Engineer: The site on this Bacillota arylesterase is mostly loops, with aromatic rings and valines lying close to aspartates and an arginine. How does an 80-residue minibinder cover the greasy parts while accommodating the charges?

The target is: MAEGVIVALGDSLTFGFPYSPGSSWVAEAEALLGRPIVNRGVNGEASFDMVARVKEDVLSLQPACVVILAGSNDALRGGVRWAETETSLLALAAAVEEVGAQVVFGLPPALDDPAAEERLKRQRAWLKEEAPRRGWTLIDFFTPLLDPATGRIHSQLTVDGVHPTREGYRRMGQAAAEVLAGLGFGSSEAQKGKA

The starting binder is: GLTPEEVRETVVRKVREQLRAPGGPDQLADAGQPIEAQELEKNPAEPSKHSYLLETPTHKHAVLYDSATDIATSARRKKQ

The predicted pose of the binder on its target:
Amino acid sequence: MAEGVIVALGDSLTFGFPYSPGSSWVAEAEALLGRPIVNRGVNGEASFDMVARVKEDVLSLQPACVVILAGSNDALRGGVRWAETETSLLALAAAVEEVGAQVVFGLPPALDDPAAEERLKRQRAWLKEEAPRRGWTLIDFFTPLLDPATGRIHSQLTVDGVHPTREGYRRMGQAAAEVLAGLGFGSSEAQKGKA
Amino acid sequence: GLTPEEVRETVVRKVREQLRAPGGPDQLADAGQPIEAQELEKNPAEPSKHSYLLETPTHKHAVLYDSATDIATSARRKKQ
């Protein structure tokens, strides 16, 4: 069993908005794993905002693993070039690696915004290409919330086309817990209790 | 503590104030247009936390209101 602090770095989708952090995918993953995950979601942040605070908010905790879910606000803002998002994601990964922590990226959920979704498709493809080359692990937050008929977030899993419902967050938490358990962060006693 | 109706009224009032603020999104939308408010599923373990979807003719507003602090956080999205 892997020891050490797990930190979730992200935006409103990690915070759990429009609910509280107790309703975020972080809380669901904590319950399934039987161990704490520090929620460092901040509403409204783009990836470059996360770079600005990663040292103080994340690295200071000396984490063993950091789950980075970023890029949705970059895509929604429309004025953030892919090169800027790419630079920020690389910087976040490098910062996490500098302290010897495992890098985990979330593939962002689909959005009900065609232009933003096209930008996120590019990011997801980039993450899928880069992760095996760089030793990053991926959590698939995209597929569980996808409406395959539209290619966007399922209308029943979002409150406003961006933010998940409680069920959407629970599905995200299940995806996160499965991956983190596979990396060795699950508790044997909590996993037995989940049956 | 606030009653459920008082919470709803507070959330609606706070969003209306945002619409009327200098530089706000739409002064004409403020001219007596109704705001449709739907409370989202509540966590009974967090009695002071209230989640809403508010709709104006032009925008949706997702809102988290904490009655213990009287702070509302909102995100708005233009309707298609």

Analyst: It begins by laying strands against target Phe15, Phe17, Pro18 and Tyr19, while a loop reaches target Ser20, Val159 and Arg166. All structures and binding effects here are computed, not measured.

Engineer: Say whether L40I, E46Q and L64Q together raise binding.

Analyst: They don't; predicted binding falls sharply, with no reliable placement. Originally, binder Leu40 touches target Val159, Glu46 hydrogen-bonds to target Ser20, and Leu64 nestles among target Phe15, Phe17, Pro18 and Tyr19. Polar glutamine plausibly suits that greasy patch poorly, but the mutations aren't separated.

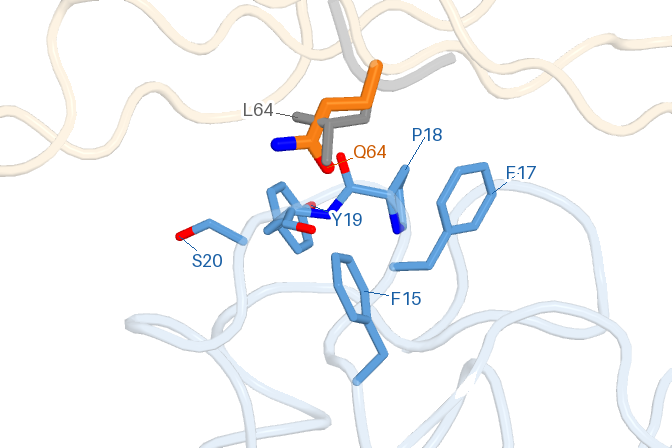
L64Q on the earlier pose near target Phe15, Phe17, Pro18 and Tyr19, with the old side chain gray, the new orange and target residues blue. The close-ups each come from a single predicted structure, whose polar contacts are dashed; the description keeps to bonds found in a majority of the models.

Engineer: Quick question: does N43W make it bind better?

Analyst: No, it is predicted to bind worse. Binder loop residue Asn43 only grazes target Ser23 and Arg166, whereas tryptophan reaches target Phe15, Tyr19, Ser20 and Pro21. The binder shifts: Leu40 trades target Val159 for Pro18, Tyr19 and Arg166, while Glu41 and Glu46 lose their hydrogen bonds. The new packing apparently doesn't repay those losses.

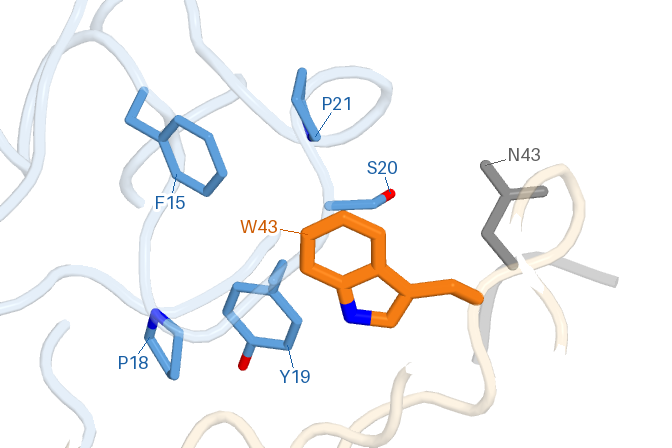
N43W, with the old binder laid onto the new pose, near target Phe15, Tyr19, Ser20 and Pro21.

Engineer: Characterise the binding outcome of S51W.

Analyst: Severely impaired in the prediction, with no dependable complex. Ser51, on the binder's second strand, hydrogen-bonds to target Pro18's backbone and sits against Tyr19. Tryptophan removes the hydroxyl and probably overfills the space.

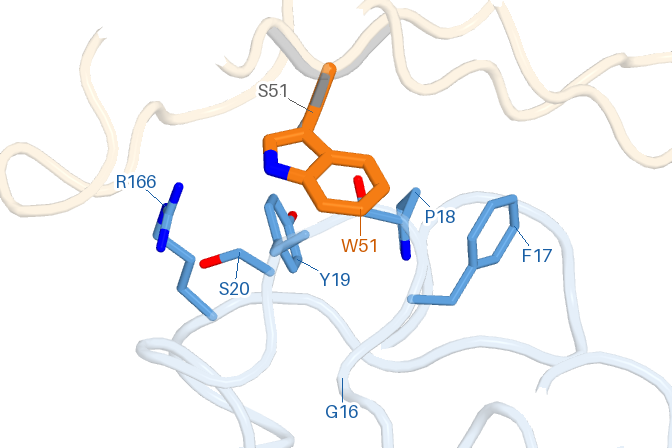
S51W on the earlier pose near target Pro18 and Tyr19.

Engineer: Does E46L strengthen binding?

Analyst: No, modelled binding gets much weaker, and the binder's position becomes uncertain. Leucine cannot replace the hydrogen bond from binder Glu46 to target Ser20, which suggests this loop contact is an anchor.

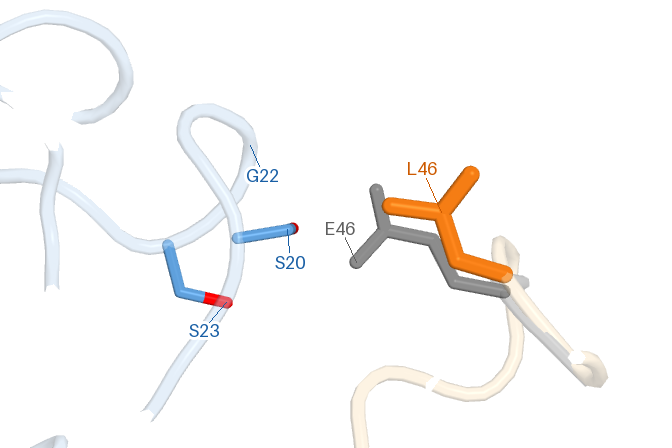
E46L on the earlier pose near target Ser20, Gly22 and Ser23.

Engineer: Choose one label for N43D: beneficial, detrimental or neutral.

Analyst: Beneficial, as predicted, so this becomes the current lead. Binder Asp43 skims target Ser23 and Arg166 just as asparagine does, so contacts don't explain the gain. A negative charge near the arginine may help, without tryptophan's disruptive bulk.

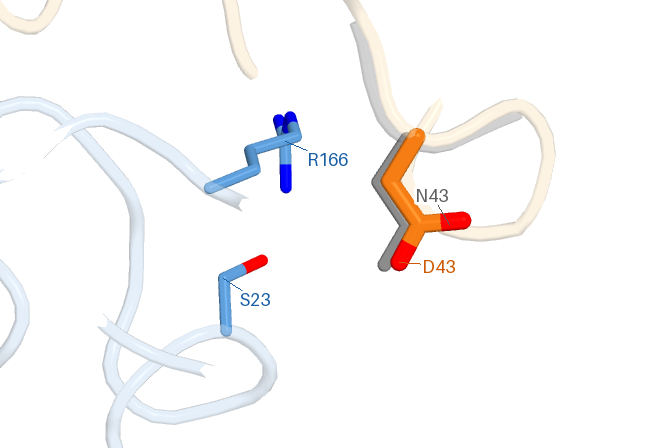
N43D beside target Ser23 and Arg166.

Engineer: Does adding A75S to that lead raise binding?

Analyst: It doesn't; computed binding is flat, so alanine stays. On the binder's fourth strand, both small side chains rest against target Phe17, and the hydroxyl finds no new partner.

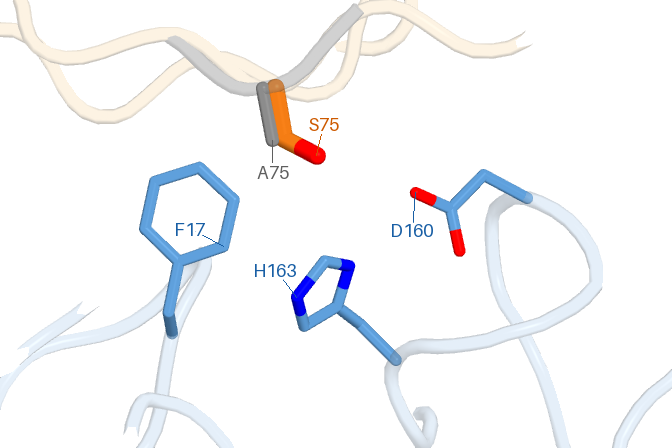
A75S near target Phe17, Asp160 and His163.

Engineer: Do S51W, L53W and R77T make it bind better?

Analyst: No, predicted binding is far worse, without a trustworthy arrangement. In the current lead, binder Leu53 brushes target Val159 and Asp160 from the second strand, and Arg77, on the fourth, leans on target Val162. S51W is damaging alone and could account for this, leaving the others unjudged.

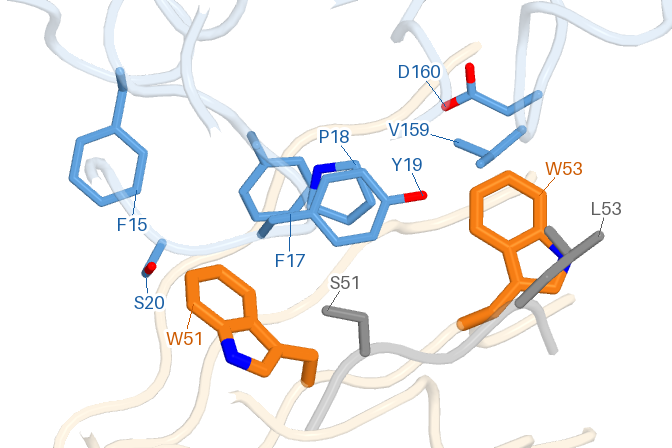
S51W and L53W near target Pro18, Tyr19, Val159 and Asp160.

Engineer: How would you characterise R16K?

Analyst: Essentially unchanged predicted binding, and it isn't kept. This position in the binder's first helix keeps its positive charge, and neither residue makes lasting contact with the target.

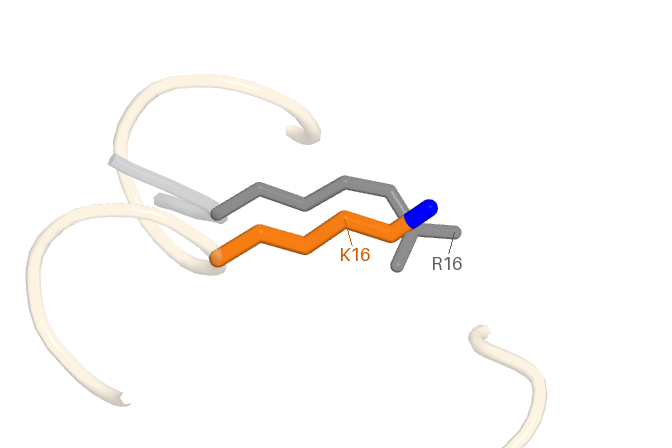
R16K, with no target residue close enough to draw.

Engineer: Do E46L, A62M and R77Y strengthen binding?

Analyst: No, it is expected to weaken greatly, and no convincing complex emerges. Binder Ala62, on the third strand, fits against target Phe17 and Pro18, where methionine might crowd. Tyrosine replaces the arginine beside target Val162. But E46L, already harmful alone, could explain the result.

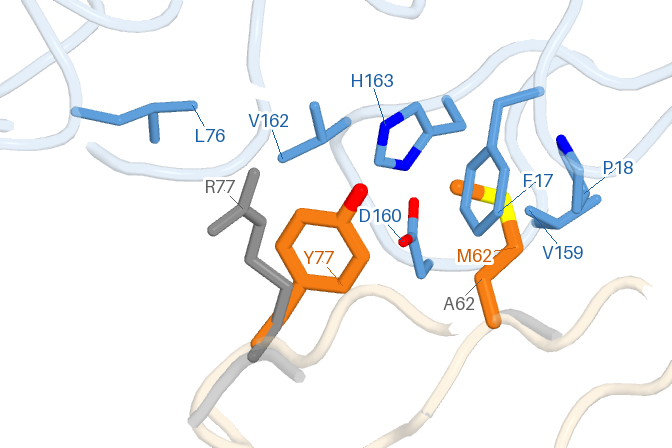
A62M and R77Y on the earlier pose near target Phe17, Pro18, Asp160 and Val162.

Engineer: Which label fits L40I alone?

Analyst: Neutral in the model, so leucine stays. Either hydrophobic isomer covers target Val159. Binder Glu41 gains hydrogen bonds to target Tyr19 and Arg166's backbone, without evident benefit. That points toward E46Q or L64Q as the trouble in the first design.

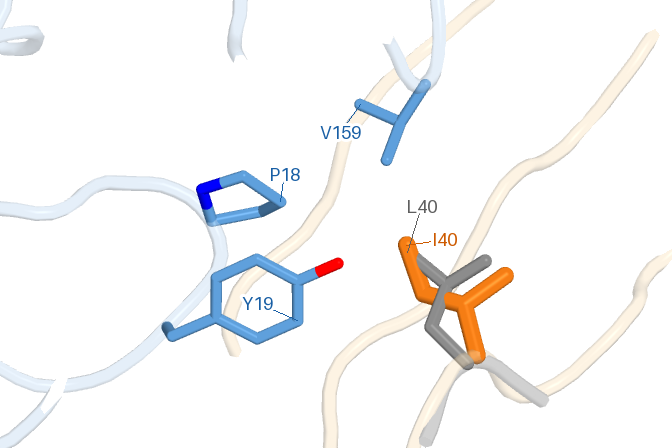
L40I near target Pro18, Tyr19 and Val159.

Engineer: Say whether D43N, E46K and A62S raise binding.

Analyst: They don't; the prediction drops steeply and gives no settled placement. The binder gives up its helpful Asp43, reverses the charge facing target Ser20, and puts a hydroxyl against target Phe17 and Pro18. Losing Glu46 is a likely contributor, though it isn't isolated here.

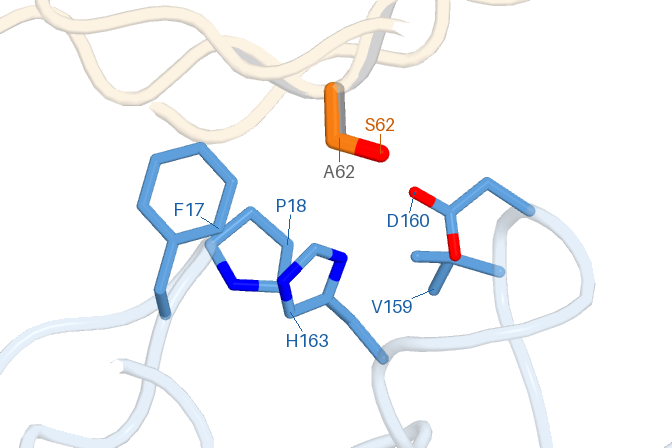
A62S on the earlier pose near target Phe17 and Pro18.

Engineer: Does A75F make it bind better?

Analyst: No, modelled binding stays about the same, and the lead stands. The ring keeps the contact with target Phe17 and adds Val162 and His163, while binder Ala62 gains target Asp160. There is room here, but filling it brings no apparent reward.

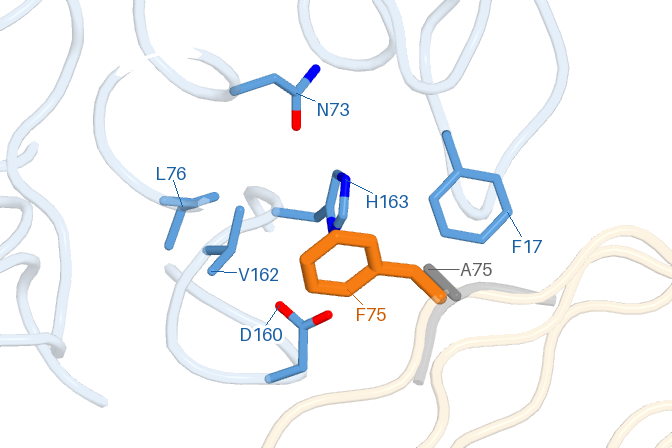
A75F near target Phe17, Val162 and His163.

Engineer: Characterise E41K, K60H and A62S together.

Analyst: Heavily impaired predicted binding, with no credible docking. Binder Glu41 lies against target Arg166, with a backbone hydrogen bond, so lysine could bring repulsion. Binder Lys60, on the third strand, meets target Asp160, and histidine would largely remove its complementary charge. With Ala62 also changing beside target Phe17, blame can't be assigned.

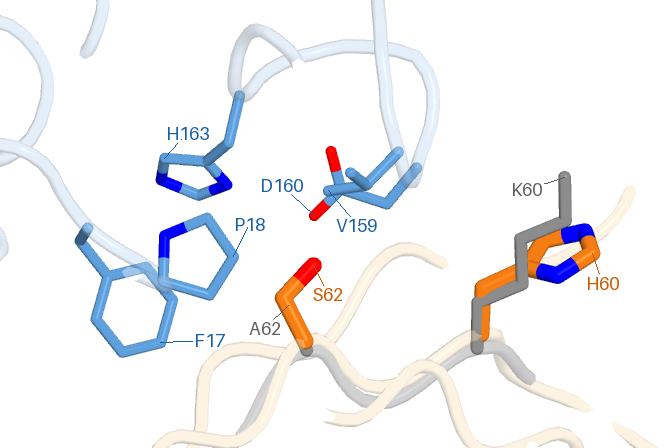
A62S and K60H on the earlier pose near target Phe17, Pro18 and Asp160.

Engineer: Does A75D strengthen binding?

Analyst: No, the prediction barely moves, so it isn't adopted. Aspartate retains the contact with target Phe17 and adds His163, despite sitting near the like charge of target Asp160. Binder position 75 seems broadly tolerant.

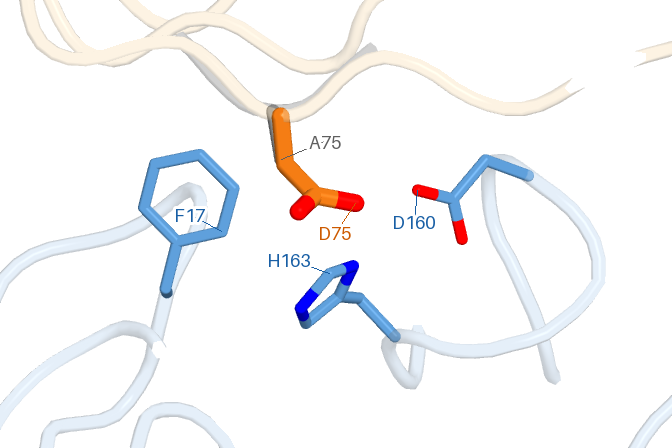
A75D near target Phe17, Asp160 and His163.

Engineer: Choose a label for I35M, P57E and R77V together.

Analyst: Beneficial by prediction, and all three enter the current lead. Binder loop positions 35 and 57 have no persistent target contact before or after. Val77 keeps arginine's contact with target Val162 and adds Asp160. Compact, strand-friendly valine may fit better, but the gain belongs to the combination.

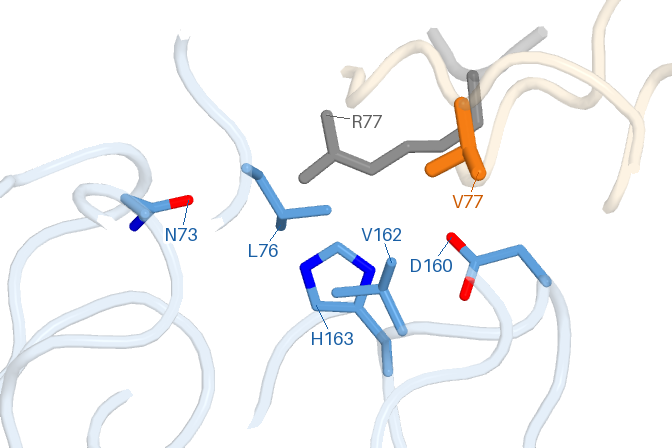
R77V near target Asp160 and Val162.

Engineer: Does L53E raise binding from there?

Analyst: It doesn't; it lowers computed binding greatly and is dropped. Binder Leu53 lightly touches target Val159 and Asp160, and glutamate keeps only the slight Val159 contact. So small a contact change hardly explains the loss. Repulsion from Asp160, or poorer packing within the binder, might.

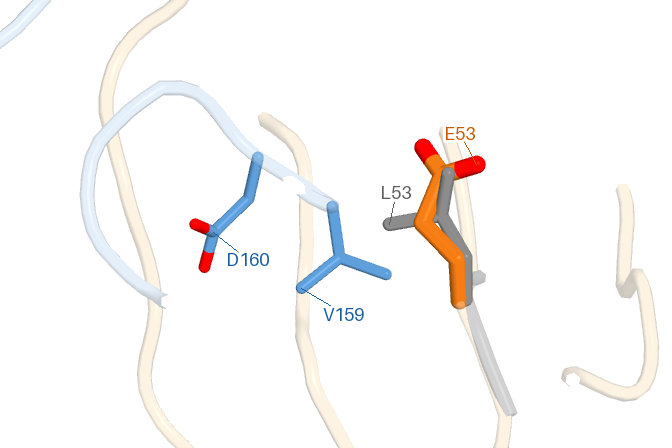
L53E near target Val159 and Asp160.

Engineer: Does E41D make it bind better?

Analyst: No, expected binding is about level, so glutamate stays. Binder Asp41 preserves the negative charge, the backbone hydrogen bond and the packing with target Arg166, so the shorter reach seems unimportant.

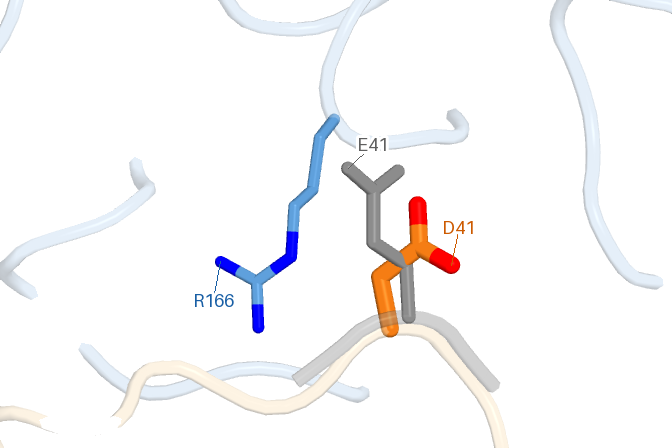
E41D beside target Arg166.

Engineer: Which design comes out best overall?

Analyst: The one carrying I35M, N43D, P57E and R77V. It is predicted to bind far better than the start, with a confidently modelled interface where binder Gln80 also meets target Asp112, Asp113 and Pro114.

Its sequence is: GLTPEEVRETVVRKVREQLRAPGGPDQLADAGQPMEAQELEKDPAEPSKHSYLLETETHKHAVLYDSATDIATSARVKKQ

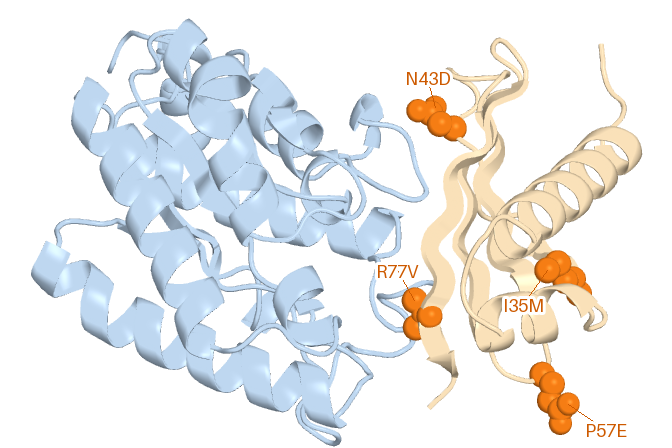
The final complex, with the target pale blue, the binder pale orange and side chains that differ from the start as orange spheres.

Engineer: So what does this target want from a binder?

Analyst: The predictions favor keeping binder Ser51 small and hydrogen-bonded to target Pro18, and Glu46 paired with target Ser20. They favor acidic residues at binder positions 41 and 43, near target Arg166, and leucine or isoleucine at 40 against target Val159.

Binder Ala62, Leu64 and Thr73 cover the patch around target Phe17, while Lys60 and Val77 meet the Asp160 region. Those are worth retaining, though none is tested alone. Binder position 75 accepts small, aromatic or acidic side chains. The clearest things to avoid in the binder are tryptophan at 43 or 51, leucine at 46 and glutamate at 53.